The target is the alpha subunit of sulfopyruvate decarboxylase from Nitrospirota.

Target sequence: MIESDVFVQALENLGVNFFTGVPDSLLGGIIEELLTRKLYTPAVREDEAVAMAAGAYMAGKVSAVLMQNSGLGTALNTLISLNMIYRQPCILLVSWRGFEGKDAPEHLVMGETMPQLLDTMRIPHRTLSEPTMMDDLRWVGQTVMKQRIPVALLIKKGIIKGLHP

Starting minibinder: MAKSKEERKEFLKNAEDNYKKVDSEDANKVIKALKAIDLDADLEEGIVKGLELKKAVSKFLENNPKYLEEVFS

The two are predicted to dock like this:
């Protein structure tokens, strides 16, 4: 498993300096570390989080937005109609609930369909892997800054050391 | 990054120009929200302006659902 402080430090080293989102238990270790560093600005809804990230980008920040995969549905309209269309980049840190059908029943459909949803929205994405973490993060940082659109990093259960391993 | 600021300014101008092509009250509200963005503003003001822009865009799309087809085509 990747340590949360190592992961957050790697994001800061890439230049990410604004973090917002809606909590998910799979992201608990990341959120705890962000709170310790006083970097986390919570949002009530995922669509507001990506709009906040757009505003932060306009103020000169490099943004990351934390959400579970069902949050992509909540944010869909804003991601398409604001972030994608007007080149307002952010890094989406998306927990993959329902991966391989290994979750509560309410997560199974989105867990199966999330990659297709991202492809439909034309959002580039990569699944985080421990052996390649630095390459994955470098790809995300380069892609988000080159294309100036949302780019997603997908986080499976058990990849990042959390509050409830 | 200085290049990033000039690129953001150009994107905001292009967005404004696109909404100017739509002669409607809702498009004018989006234009007003875009013009209120100050690229030299602090983070807190930026967040507020991002949320205000989202609100204006959402309202415009409720009344102009074909706009996304034109922009993405």
């Amino acid at each position: 498993m990747i340590e949360s402080d190592v992961f957050v430090q790697a994001l800061e080293n890439l230049g990410v300096n604004f973090f917002t989102g809606v909590p998910d238990s799979l992201l608990g270790g990341i959120i705890e570390e962000l709170l310790t560093r006083k970097l986390y600005t919570p949002a009530v809804r995922e669509d507001e989080a990506v709009a906040m990230a757009a505003g932060a980008y306009m103020a000169g920040k490099v943004s990351a937005v934390l959400m579970q995969n069902s949050g992509l549905g909540t944010a869909l309209n804003t991601l398409i109609s604001l972030n994608m269309i007007y080149r307002q980049p952010c890094i989406l840190l998306v927990s993959w609930r329902g991966f391989e059908g290994k979750d509560a029943p309410e997560h199974l459909v989105m867990g199966e369909t999330m990659p297709q949803l991202l492809d439909t929205m034309r959002i580039p994405h990569r699944t985080l892997s421990e052996p390649t973490m630095m390459d994955d993060l470098r790809w995300v940082g380069q892609t988000v800054m080159k294309q100036r659109i949302p780019v997603a990093l997908l986080i499976k259960k058990g990849i990042i050391k959390g509050l409830h391993p | 990054m200085a290049k990033s600021k000039e690129e953001r300014k150009e994107f905001l101008k292009n967005a404004e120009d696109n909404y100017k092509k739509v002669d409607s009250e809702d498009a004018n509200k989006v234009i007003k929200a875009l013009k209120a963005i100050d690229l030299d503003a602090d983070l807190e003001e930026g967040i507020v302006k991002g949320l205000e822009l989202k609100k204006a865009v959402s309202k415009f799309l409720e009344n102009n659902p074909k706009y996304l087809e034109e922009v993405f085509s």

Every structure and binding verdict here comes from a computed prediction, not a measurement.

## Design 1: G46K

In brief, the prediction for G46K is much weaker binding, so the starting design remains the incumbent, the best so far. Gly46, in binder helix 3, grazes the target's Gly55, Ala56 and Ala59. With lysine there, the binder cannot be placed reliably, perhaps because this nonpolar patch offers nothing to offset a buried charge.

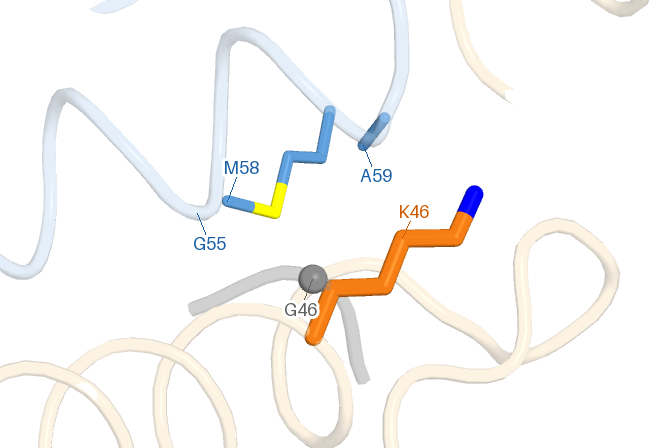
G46K beside target Gly55, Met58 and Ala59, with the old residue gray, the new one orange and the target blue. Only one of the repeated predictions is pictured each time, with dashes for its possible hydrogen bonds; some don't hold up in repeat predictions, and the text doesn't count them.

## Design 2: G50L

Following G50L, the binder is expected to hold far less tightly. Gly50 in helix 3 brushes target Ala51, Gly55 and Met58, and the mutant has no dependable binding mode. The helices probably approach too closely here to admit leucine.

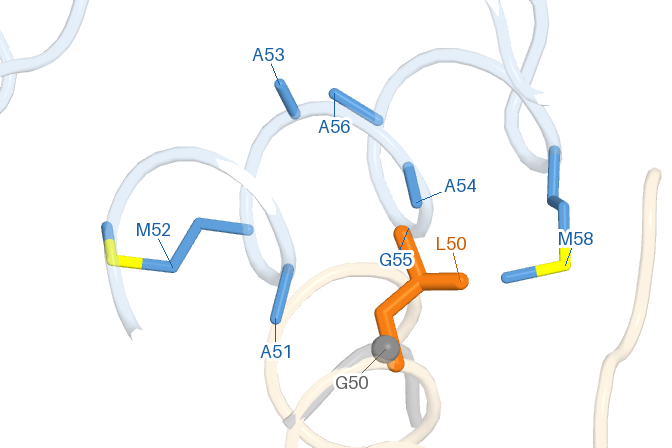
G50L laid onto the earlier pose, near target Ala51, Gly55 and Met58.

## Design 3: L43R

When it comes to L43R, predicted binding gets much worse. Leu43 in helix 3 rests against target Phe18, Ala56 and Lys61. Arginine leaves the complex uncertain, plausibly because it puts charge on a greasy surface beside an already positive lysine.

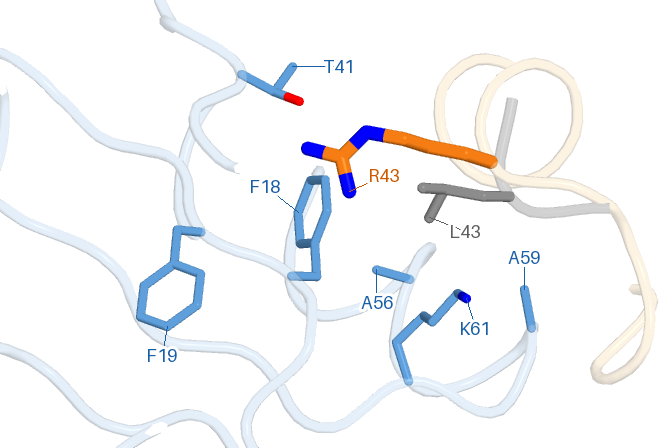
L43R laid onto the earlier pose, near target Phe18, Ala56 and Lys61.

## Design 4: L53H/K54L/Y67R

In models of the complex, L53H/K54L/Y67R binds far less favorably than the incumbent. The mutations remove the binder's Leu53, which touches target Leu82, its Lys54, which forms a salt bridge with target Asp47, and its Tyr67, which hydrogen-bonds to target Tyr86. No trustworthy arrangement emerges, and the blame cannot be divided.

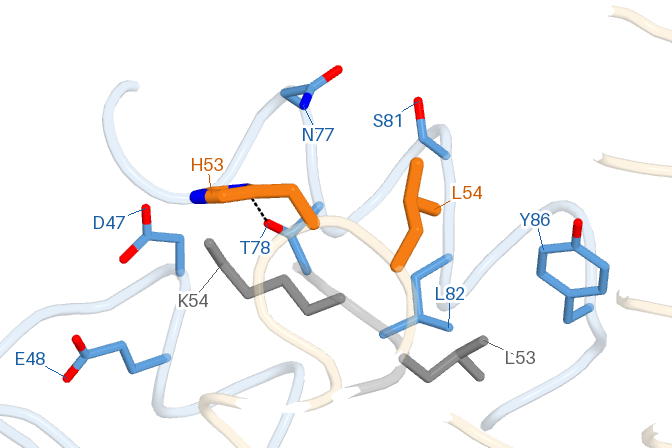
K54L and L53H near target Asp47, Glu48, Thr78 and Leu82.

## Design 5: E7L/Y19P/K54R

Once E7L/Y19P/K54R is introduced, the modelled grip is far looser. In the incumbent, Glu7, Tyr19 and Lys54 make polar contacts with target Arg148, Tyr86 and Asp47, respectively. The mutant's contacts are unresolved. Arginine preserves charge, but leucine cannot form a salt bridge and proline may distort helix 1, so arginine cannot be judged separately.

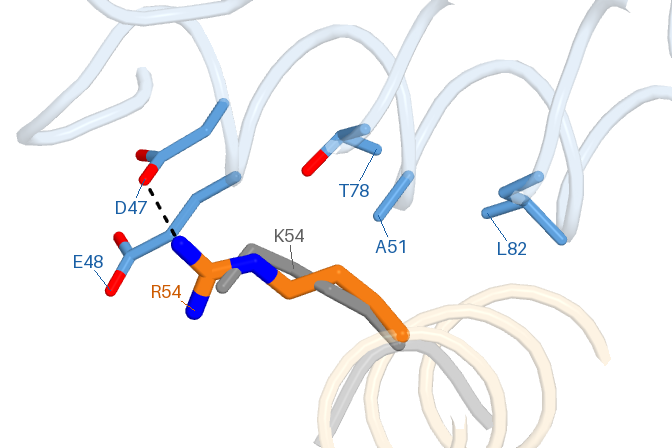
K54R near target Asp47, Glu48 and Thr78.

## Design 6: F72L

The likely effect of F72L is binding that is neither stronger nor weaker, and the incumbent stays. Phe72 in binder helix 4 covers target Ile80 and Ile85, while leucine keeps only Ile80. Binder Tyr67 and Leu68 also let go of target Tyr86 and Ser81, suggesting that these helix 4 contacts are dispensable.

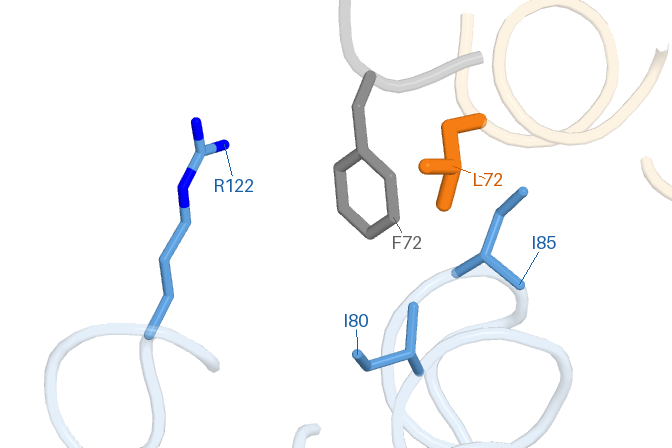
F72L near target Ile80, Ile85 and Arg122.

## Design 7: K54E

In a word, the forecast for K54E is worse. Lys54 in helix 3 lies along target Glu48, Ala51 and Thr78 and pairs with Asp47. Glutamate gives no reliable placement, and presumably turns attraction to this acidic patch into repulsion.

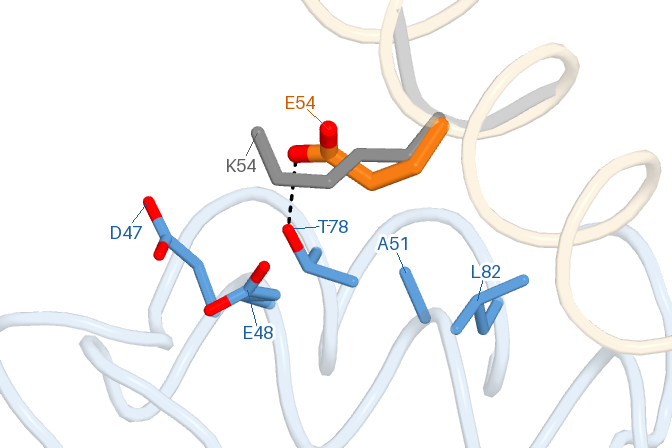
K54E near target Asp47, Glu48, Ala51 and Thr78.

## Design 8: F11W

Following F11W, the binder is predicted to hold about as tightly as the incumbent, which is retained. Phe11 in helix 1 leans on target Arg87 and Arg148. Tryptophan keeps both and reaches target Tyr57, so the larger ring seems to fit without adding much.

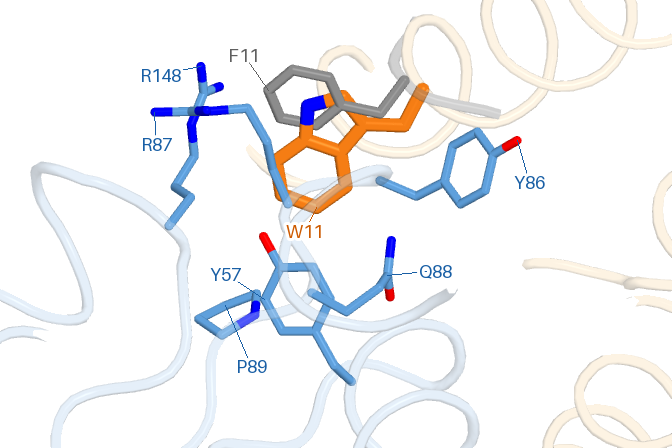
F11W near target Tyr57, Arg87 and Arg148.

## Design 9: F11H/L43Y/Y67R

As for F11H/L43Y/Y67R, computed binding gets worse, and the new contacts are uncertain. Histidine offers less nonpolar surface to target Arg87 and Arg148, tyrosine may crowd target Phe18 and Ala56, and arginine replaces a hydrogen-bond partner of target Tyr86. Any of these could contribute.

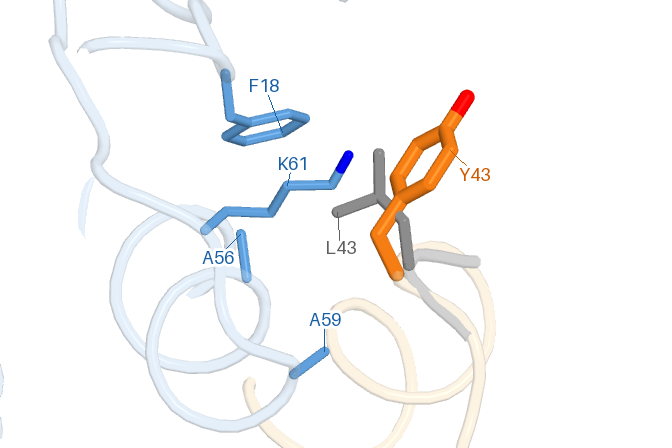
L43Y near target Phe18, Ala56, Ala59 and Lys61.

## Design 10: R8Y/I37N/F72L

Modelled with the target, R8Y/I37N/F72L binds less favorably than the incumbent and finds no clear orientation. Binder Arg8 normally hydrogen-bonds to the backbone of target Tyr57 and Met58, while Ile37, in a binder loop, touches that methionine. Since F72L alone is neutral, suspicion falls on the other two mutations.

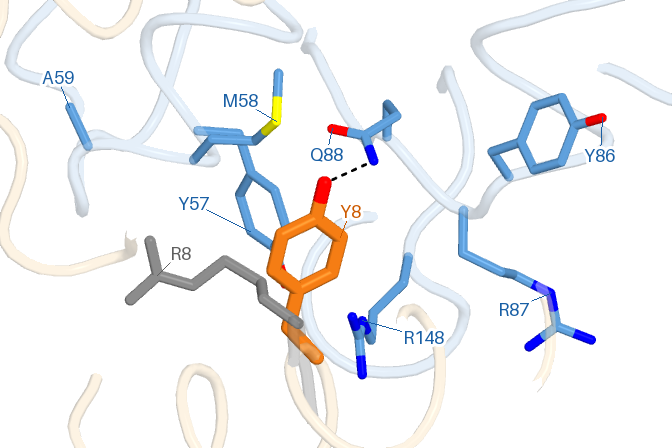
R8Y near target Tyr57, Met58 and Ala59.

## Design 11: L61F

With L61F in place, the binder is predicted to bind more tightly, and this becomes the incumbent. Leu61 in helix 3 only skims target Asn77 and Ser81, whereas phenylalanine settles against Ser81. The ring may fill spare space, outweighing the lost hydrogen bond from binder Tyr67 to target Tyr86.

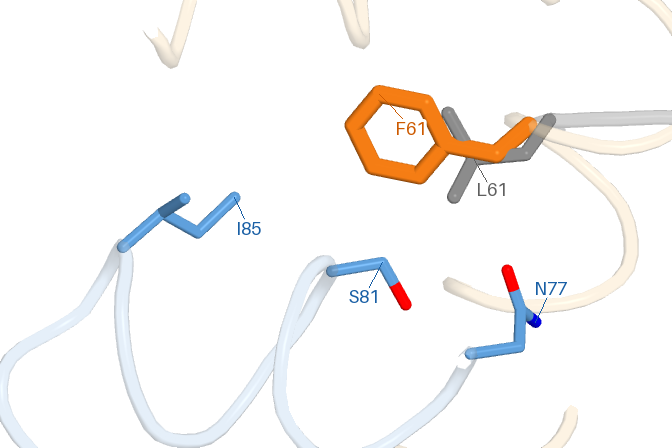
L61F near target Asn77, Ser81 and Ile85.

## Design 12: F11W/I47Q/S58Q

The expected effect of F11W/I47Q/S58Q is much weaker binding, with no settled complex. The incumbent's Phe11 and Ser58 make only glancing contacts, but its Ile47 sits against target Phe18 and Met52. Polar glutamine on that hydrophobic patch is a plausible cause, although it is never tested alone.

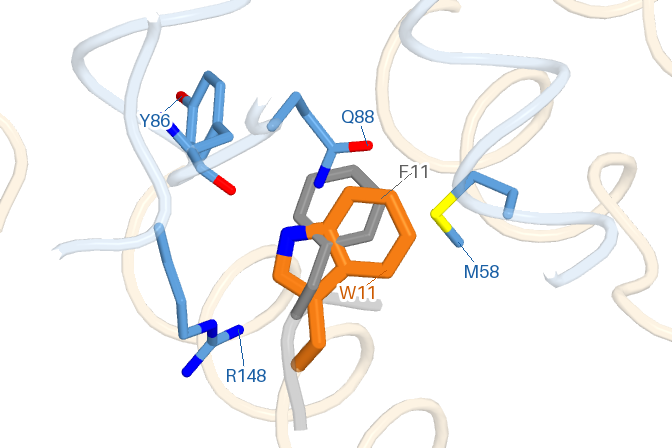
F11W laid onto the earlier pose, near target Met58, Tyr86, Gln88 and Arg148.

## Design 13: A2G

The one-word prediction for A2G is neutral, and the mutation is not kept. Neither alanine nor glycine at this binder loop position makes lasting contact with the target.

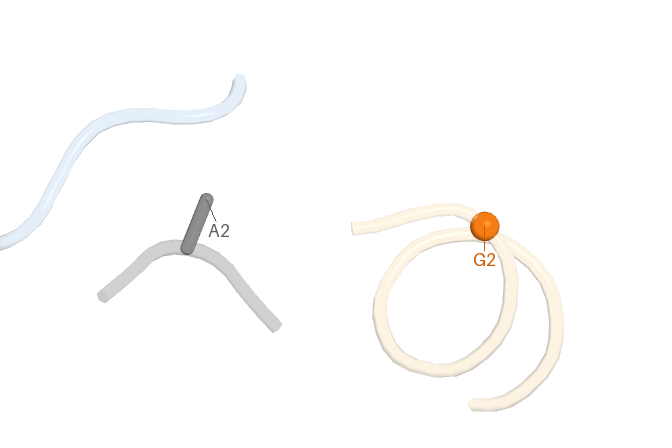
A2G, with the old binder laid onto the new pose and no target residue close enough to draw.

## Design 14: K3E

After K3E, the binder is expected to hold less tightly, so the incumbent stands. The mutation reverses a charge in the same loop, but neither side chain steadily touches the target. The contacts do not explain this loss.

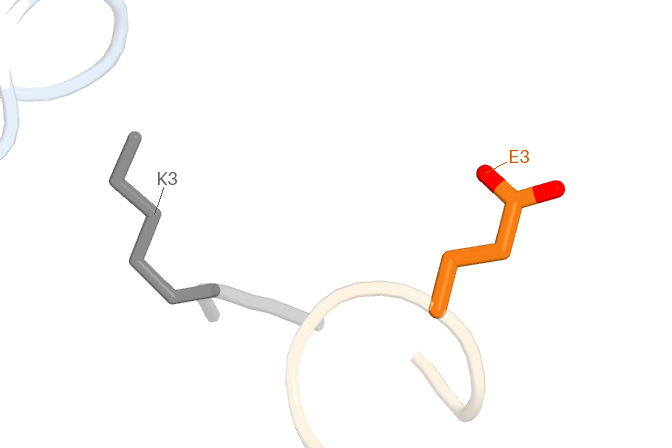
K3E, with the old binder laid onto the new pose and no target residue within drawing range.

## Design 15: G46Y

When it comes to G46Y, modelled binding gets far worse. Where binder Gly46 lightly meets target Gly55, Ala56 and Ala59, a rigid aromatic ring may be too bulky, although no credible pose is available to show a clash.

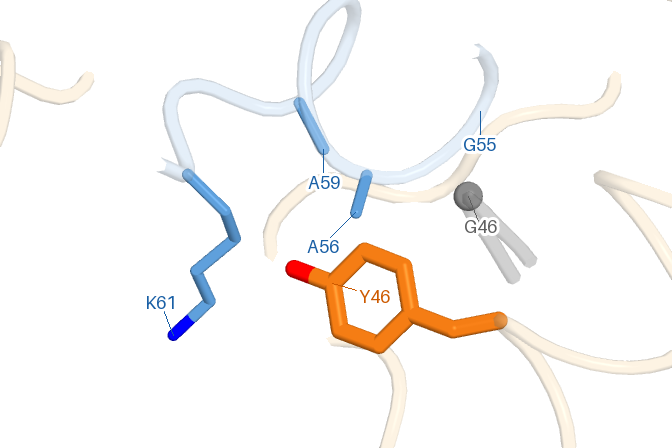
G46Y near target Gly55, Ala56, Ala59 and Lys61.

## Design 16: G46L

In the computed complex, G46L binds more favorably than the incumbent, and it is carried forward with L61F. Leucine turns glycine's marginal contact into packing against target Met58 and Ala59. Uncharged and smaller than tyrosine, it apparently suits a patch that rejects both lysine and the ring.

The surroundings adjust too. Binder Arg8 reaches target Gly60, binder Leu12 and Leu43 leave target Met58 and Phe18, respectively, and binder Tyr19 loses its hydrogen bond to target Tyr86.

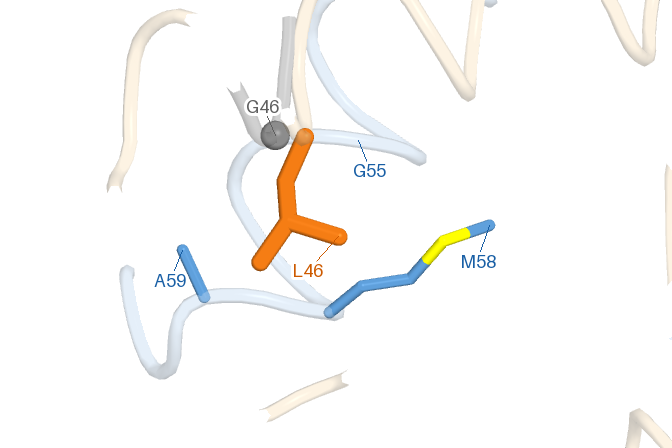
G46L near target Gly55, Met58 and Ala59.

## Design 17: K3F/N14L/S58D

Once K3F/N14L/S58D is added, predicted binding tightens, giving a new incumbent. In the preceding design, binder Lys3 already reaches target Tyr57, Met145 and Arg148. Phenylalanine gives up a hydrogen bond to the Met145 backbone but extends the packing to target Val62, Pro89 and Val144, a nonpolar surface suited to a ring.

Binder Leu14 meets target Tyr86 where asparagine had no steady partner, while Asp58, like serine, only grazes target Asn77 and Thr78. The backbones of binder Met1 and Glu7 gain hydrogen bonds to target Leu14 and Tyr57, respectively. Added hydrophobic burial probably helps, but no single mutation can take the credit.

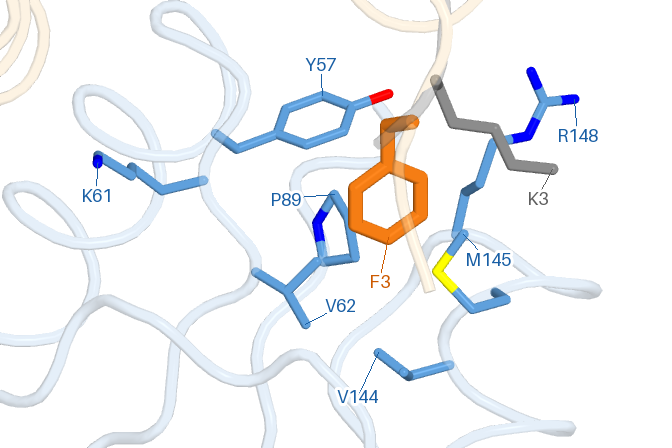
K3F near target Tyr57, Val62, Pro89, Val144, Met145 and Arg148.

## Design 18: R8L/V71Q/F72L

The predicted effect of R8L/V71Q/F72L is much weaker binding, and the incumbent stays. Binder Leu8 still touches target Tyr57 and Met58, but loses Gly60 and arginine's hydrogen bond to the Met58 backbone. Binder Gln71 keeps target Ile85 but loses Ile80, which Leu72 still touches.

Elsewhere, binder Phe3, Glu10 and Leu14 part from target Val144, Arg148 and Tyr86, respectively. A new salt bridge from binder Glu7 to Arg148 apparently cannot offset such widespread loosening.

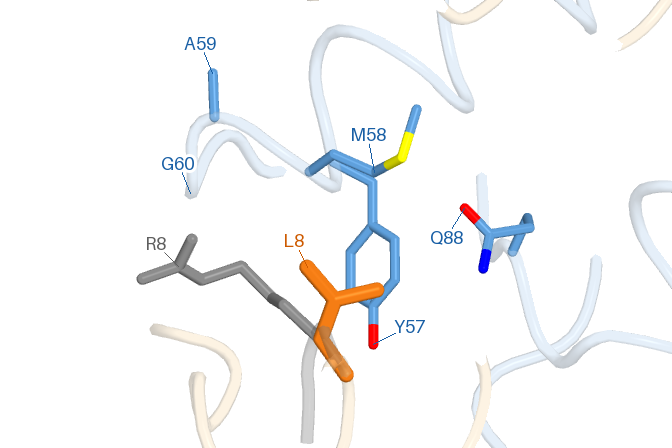
R8L near target Tyr57, Met58 and Gly60.

## What the target wants

Design 17 is the best overall. It carries K3F/N14L/G46L/S58D/L61F and is predicted to bind far better than the start, through a confidently modelled interface.

Final sequence: MAFSKEERKEFLKLAEDNYKKVDSEDANKVIKALKAIDLDADLEELIVKGLELKKAVDKFFENNPKYLEEVFS

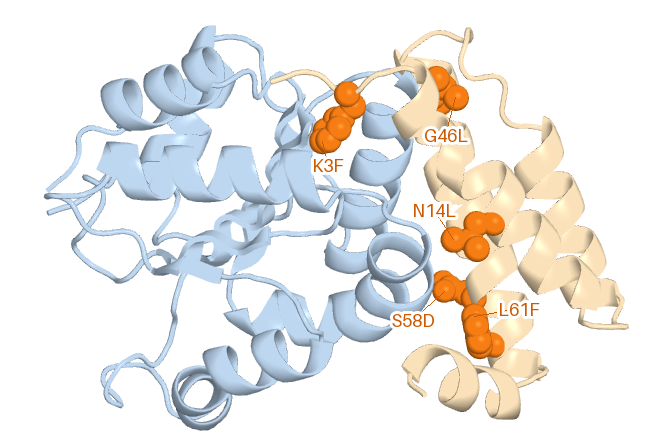
The final complex, with the target pale blue, the binder pale orange and side chains changed from the start as orange spheres.

The predictions favor a largely hydrophobic face on binder helix 3: leucines at 43 and 46 around target Ala59, isoleucine at 47 against target Phe18 and Met52, and phenylalanine at 61 over target Ser81. They also favor keeping glycine at 50, where space appears tight, and lysine at 54 opposite target Asp47.

On evidence from combined mutations, they support binder Phe3 by target Val62 and Val144, Leu14 on target Tyr86, Arg8 bonded to the target's Met58 backbone, and nonpolar residues at 71 and 72 over target Ile80.

In the binder, the predictions argue against arginine at 43, lysine or tyrosine at 46, leucine at 50, and glutamate at 3 or 54. Extra bulk appears to pay only where both its shape and its polarity match the target surface.